Substitutions in a nanobody against a TnsA domain protein

The target is a TnsA endonuclease N-terminal domain-containing protein from Aeromonas.

Target sequence: MKQKMVKQPIITDAEIAKTERYNRDIQAWGYRPWVTVRQSHTHGQGQIVYSHKTKREHHLLSRGERRPFFYFEHDPTVIDILEQYPLPLHKTLEIAASLNIVHPGNYKERGNHGGRIPAKTMTQDFFSVEAIR

Starting nanobody, numbered sequentially along the chain: QVQLQESGGGLVQAGDSLRLSCAASGRGVSKYAMGWFRQAPGKEREFVAASLTENRYADSVKGRFTISRNNAKNTVYLQMNSLKPEDTAVYYCVARKMDDNGYPSTDDADEYWGQGTQVTVSS

All structures and binding effects here are computational predictions, not experimental measurements.

The first step changes the binder's arginine 56 to leucine and aspartate 100 to glycine, and predicted binding is weaker than for the starting design. In CDR2, Arg56 hydrogen-bonds to the backbone of target Ile26, Gln27 and Ala28 and lies against Trp29 and Gly30, while Asp100 in CDR3 only grazes target Arg38. Leucine's side chain cannot make such bonds, a plausible cause, but the variant cannot be placed reliably on the target and the two effects are inseparable. The starting design remains the current lead.

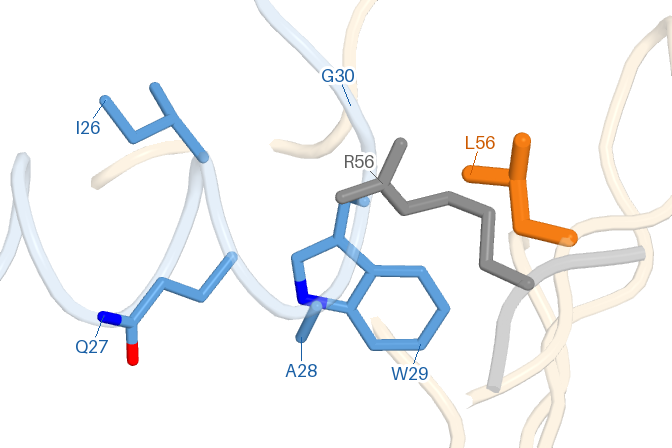
Arginine 56 to leucine beside target Ile26 to Gly30, with the old side chain gray, the new one orange and target residues blue. Dashes in these pictures mark polar contacts in a single prediction; the text goes by what most predictions agree on, which may be fewer bonds.

Binding is next evaluated for serine 30 to aspartate with threonine 106 to leucine, which together are predicted to help. Position 30 in CDR1 has no lasting target contact in either form. In CDR3, Leu106 keeps threonine's backbone hydrogen bond to target Arg21 and its contact with Arg32, while binder Asp99 loses a salt bridge to target Arg32. These contacts do not explain the gain. Both substitutions are carried forward.

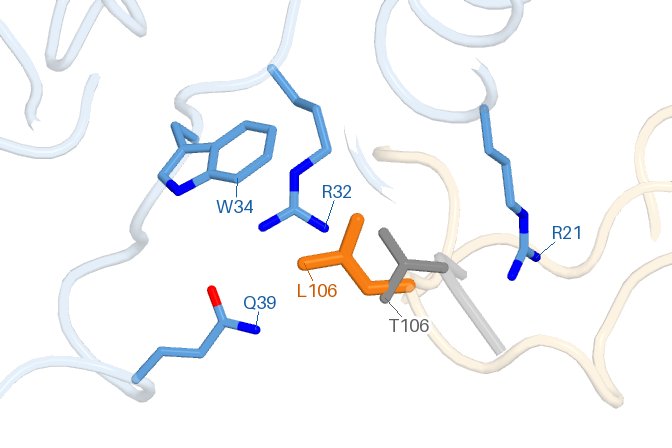
Threonine 106 to leucine, with target Arg21, Arg32, Trp34 and Gln39.

With asparagine 101 changed to leucine, computed binding stays level. This CDR3 asparagine skims target Ile48, Glu57 and His59, whereas leucine settles against Thr36 and His59. Elsewhere, binder Asp99 regains its salt bridge, but binder Glu111 loses one to target Arg24. Such gains and losses may cancel, and the current lead stands.

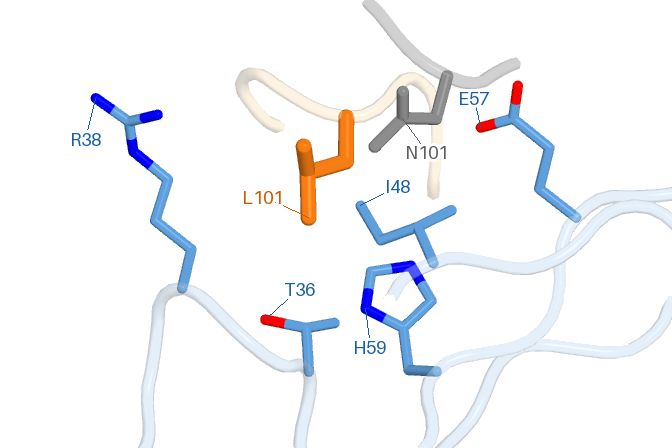
Asparagine 101 to leucine, with target Thr36, Ile48, Glu57 and His59.

Against the target, the arginine 56 to asparagine variant is predicted to perform on par with the current lead. The shorter amide still hydrogen-bonds to the backbone of target Gln27 and Ala28, though it no longer reaches Ile26, Trp29 or Gly30. Alongside the leucine variant, this suggests that hydrogen bonding matters more here than charge or length. Arg56 stays.

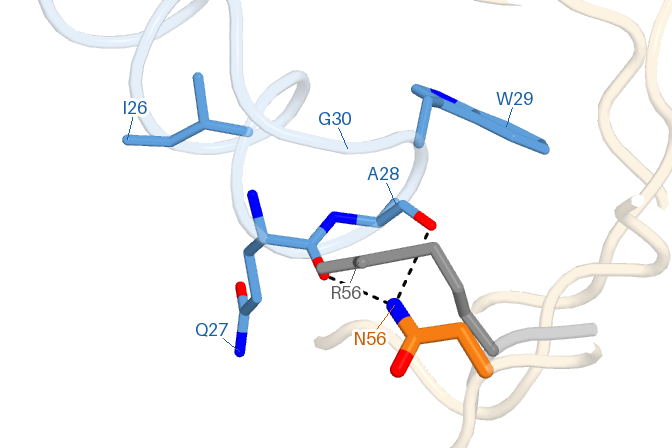
Arginine 56 to asparagine, with target Ile26 to Gly30.

Should the binder carry valine 94 to alanine and arginine 96 to glutamine, both in CDR3, its affinity is expected to hold steady. Alanine largely withdraws from target Trp29, while glutamine keeps arginine's contact with that ring. Removing the charge forfeits a salt bridge to target Asp25 but also ends a close approach to the positive target Arg21, possibly an even trade. Neither substitution is kept.

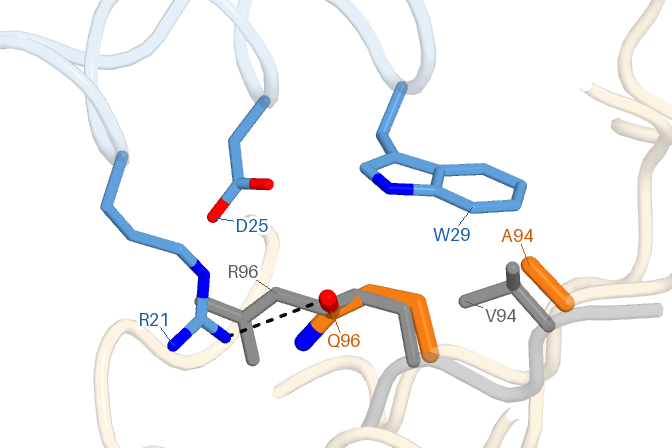
Valine 94 to alanine and arginine 96 to glutamine, with target Arg21, Asp25 and Trp29.

Leucine 52 to threonine, set against the current lead, gives equivalent predicted binding. Either side chain at this CDR2 position rests on target Trp29, so leucine's larger nonpolar surface seems to offer no net advantage. The current lead is unchanged.

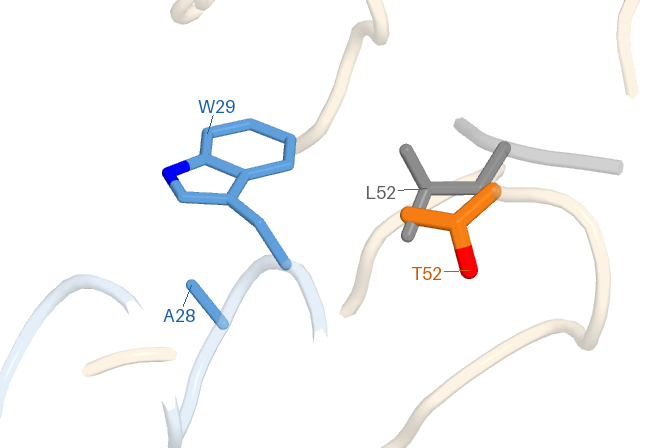
Leucine 52 to threonine, with target Ala28 and Trp29.

Evaluation of aspartate 107 to glutamate shows that it helps modelled binding. In CDR3, Asp107 makes a backbone hydrogen bond to target Arg21, whereas glutamate forms a salt bridge with target Lys18, plausibly because the extra methylene extends its reach. Other shifts may contribute: binder Asp99 pairs with target Arg32 and binder Asn101 hydrogen-bonds to target Thr36, although contacts with target Arg24, Ile26 and Gln27 are reduced. Glu107 joins the current lead.

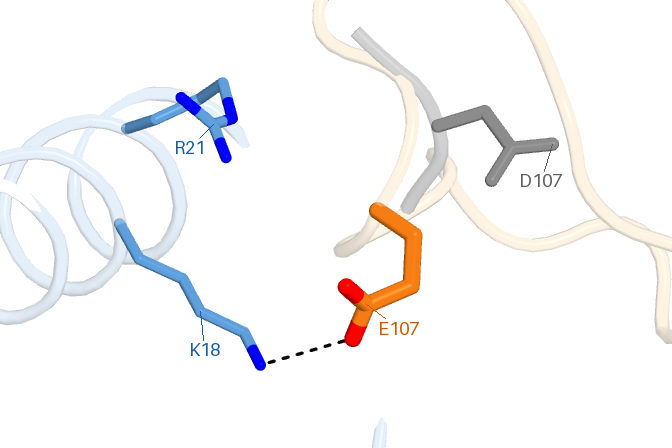
Aspartate 107 to glutamate, with target Lys18 and Arg21.

With aspartate 99 to proline and leucine 106 to phenylalanine in place, predicted binding falls. In the current lead, Leu106 now nestles among target Lys18, Tyr22, Arg32 and Trp34. Phenylalanine retains only the Arg32 contact and the backbone bond to target Arg21, suggesting that its ring fits poorly. Proline, however, also removes the salt bridge to target Arg32, so either substitution could be responsible. Both are dropped.

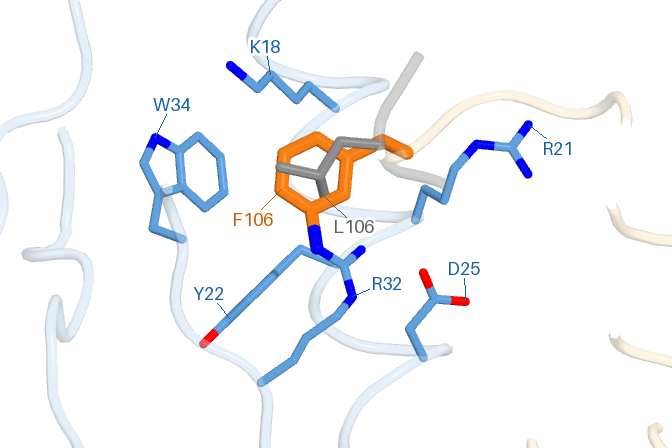
Leucine 106 to phenylalanine, with target Lys18, Arg21, Tyr22, Arg32 and Trp34.

The variant returning leucine 106 to threonine is computed to perform worse than the current lead. Threonine hydrogen-bonds to target Gln39 but gives up leucine's nonpolar contacts and the backbone bond to target Arg21. This reversal isolates the value of Leu106, which is retained. The target's aromatic rings and the hydrocarbon stems of its Lys18 and Arg32 appear to prefer a nonpolar partner.

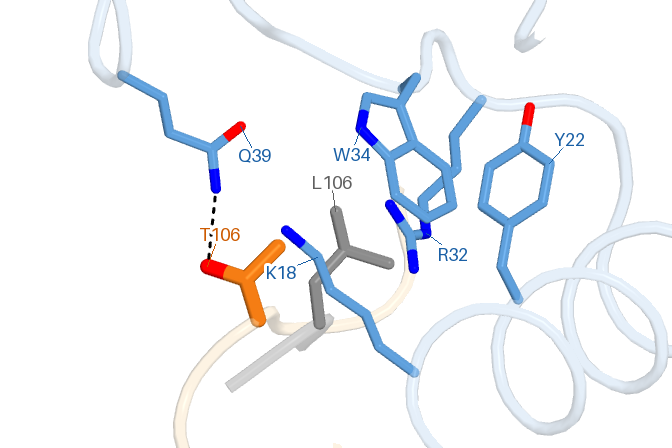
Leucine 106 to threonine, with target Lys18, Tyr22, Arg32, Trp34 and Gln39.

Should the binder carry alanine 50 to valine and leucine 106 to aspartate, its predicted affinity will fall. In CDR2, valine adds target Ala28 to alanine's contact with Trp29. Aspartate leaves leucine's niche and merely brushes target Arg21, despite the positive charges nearby. Lost packing would fit the threonine result, though valine's share is unknown. The pair is set aside.

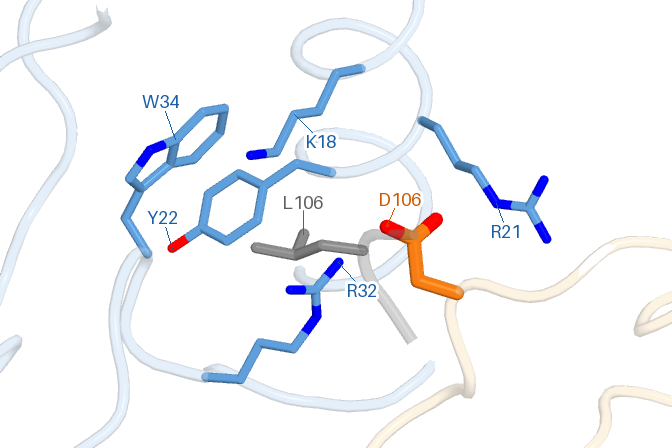
Leucine 106 to aspartate, with target Lys18, Arg21, Tyr22, Arg32 and Trp34.

Alanine 33 to aspartate is equivalent to the current lead in computed binding. This CDR1 alanine sits against target Trp29, and aspartate hardly engages the ring. Binder Met98 moves into contact with it, perhaps compensating. Ala33 remains.

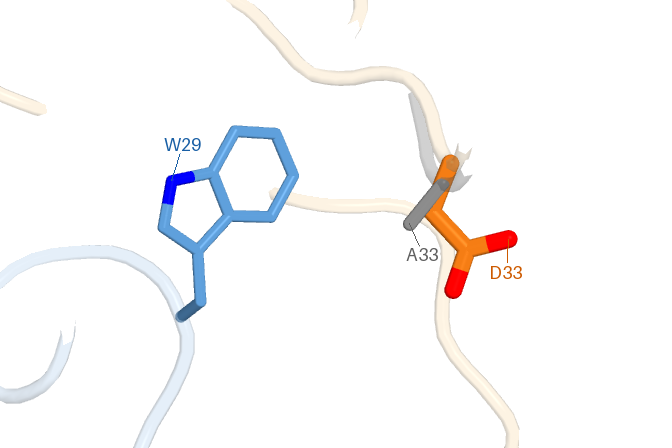
Alanine 33 to aspartate, with target Trp29.

Binding is evaluated for leucine 106 to proline, which is predicted neither to help nor to hurt. Proline loses target Arg32 and Trp34 but preserves the contacts with Lys18 and Tyr22 and the backbone bond to Arg21. Phenylalanine, threonine and aspartate all miss target Lys18 and Tyr22, so covering these two may be what counts. The current lead keeps leucine.

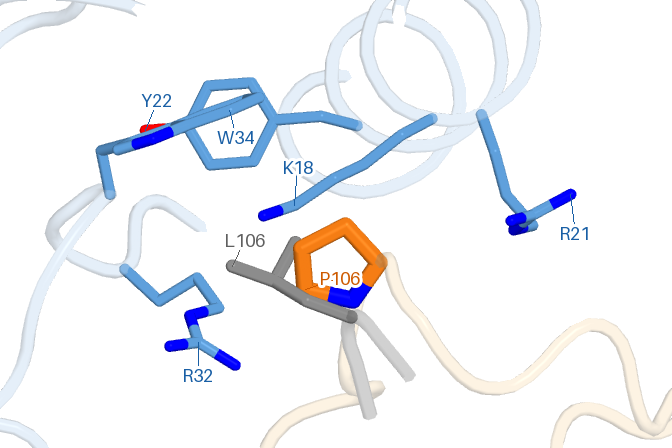
Leucine 106 to proline, with target Lys18, Arg21, Tyr22, Arg32 and Trp34.

With proline 104 changed to isoleucine in CDR3, modelled binding stays level. Both residues lie against target Asp25 and Trp29 and make a backbone hydrogen bond to Arg32. Isoleucine adds packing against that arginine without evident benefit. The proline ring seems dispensable, but the substitution is not adopted.

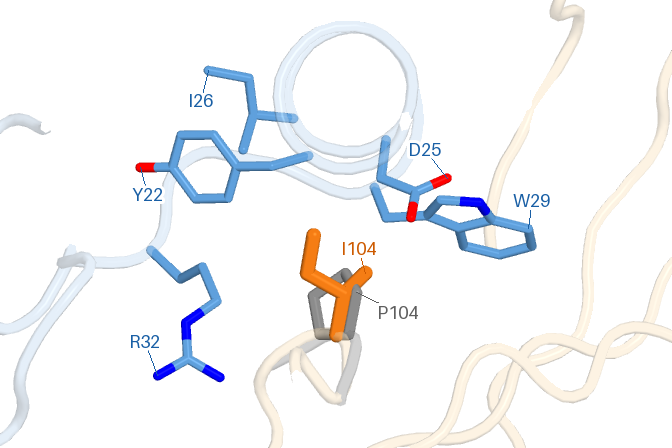
Proline 104 to isoleucine, with target Asp25, Trp29 and Arg32.

Against the target, the leucine 52 to glycine variant is predicted to outperform the current lead. Glycine nearly abandons leucine's contact with target Trp29, and the surroundings shift. The binder's framework residue Phe37 moves from target Ala28 to Arg24, binder Phe47 gains target Gln27, and binder Ala50 gains target Ala28, while hydrogen bonds to target Ala28 and Thr36 disappear. Since threonine made no difference, removing the side chain entirely, or freeing the backbone, may let the surfaces seat better. Gly52 is carried forward.

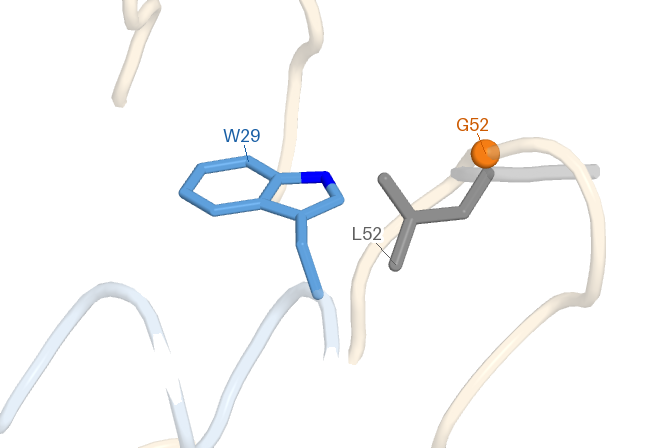
Leucine 52 to glycine beside target Trp29, with the old binder superimposed on the new pose.

Should the binder carry alanine 33 to valine and glutamate 107 to leucine, its affinity is expected to fall. Valine touches target Trp29 as alanine does. Glu107 by now only grazes target Gln39, and leucine similarly grazes Arg21. Binder Ser51 loses a backbone hydrogen bond to target Trp29, and the new contacts of binder Phe47 and Ala50 vanish. Added bulk or lost charge may disturb the seating, but neither is tested alone. Neither substitution is kept.

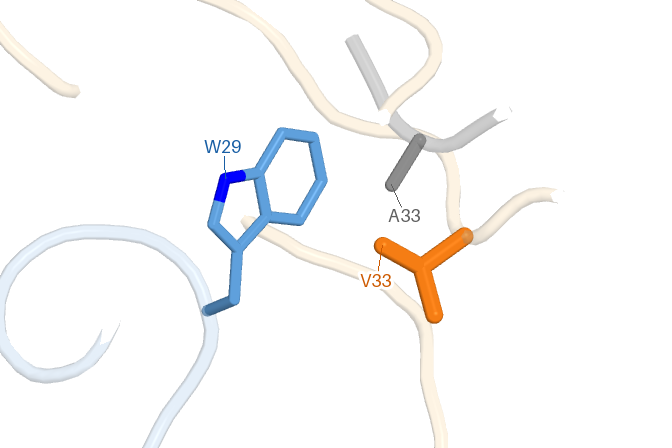
Alanine 33 to valine, with target Trp29.

The best design overall combines serine 30 to aspartate, leucine 52 to glycine, threonine 106 to leucine and aspartate 107 to glutamate. Its predicted binding is far better than that of the starting nanobody, and its interface is modelled with moderate confidence.

Final sequence: QVQLQESGGGLVQAGDSLRLSCAASGRGVDKYAMGWFRQAPGKEREFVAASGTENRYADSVKGRFTISRNNAKNTVYLQMNSLKPEDTAVYYCVARKMDDNGYPSLEDADEYWGQGTQVTVSS

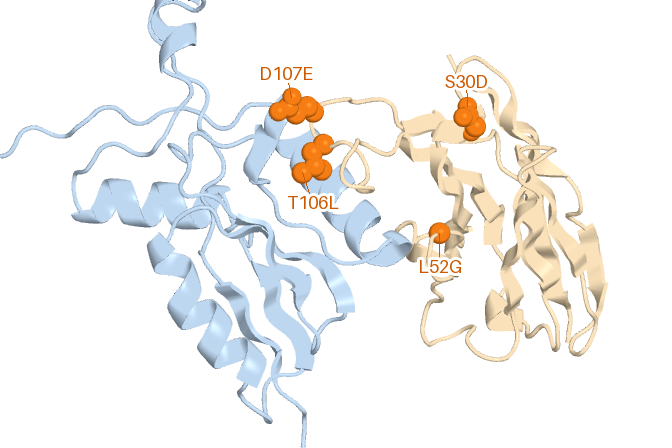
The final complex, with the target pale blue, the binder pale orange and side chains that differ from the start as orange spheres.

The predictions favor a binder that surrounds target Trp29, here with Ala33, Ala50, Arg56, Arg96 and Pro104, and has glycine at nearby position 52. Aromatic residues extend this surface: binder Phe37 and Trp113 meet target Arg24, binder Phe47 covers target Gln27 and Ala28, and binder Tyr103 lies along target Arg32, Pro33 and Thr36 while hydrogen-bonding to His59. These aromatics are never varied, so their importance is inferred from contacts alone.

At binder position 106, the predictions favor an aliphatic side chain, leucine or proline, against target Lys18 and Tyr22. Position 56 appears to need a hydrogen-bond donor for the target backbone, either arginine or asparagine. Glutamate is preferred to aspartate at 107, although its salt bridge does not persist in the final model. Positions 94, 96, 101 and 104 tolerate the replacements tried. The predictions argue against threonine at 106 and, less certainly because each comes with a second substitution, against aspartate or phenylalanine there and leucine at 56.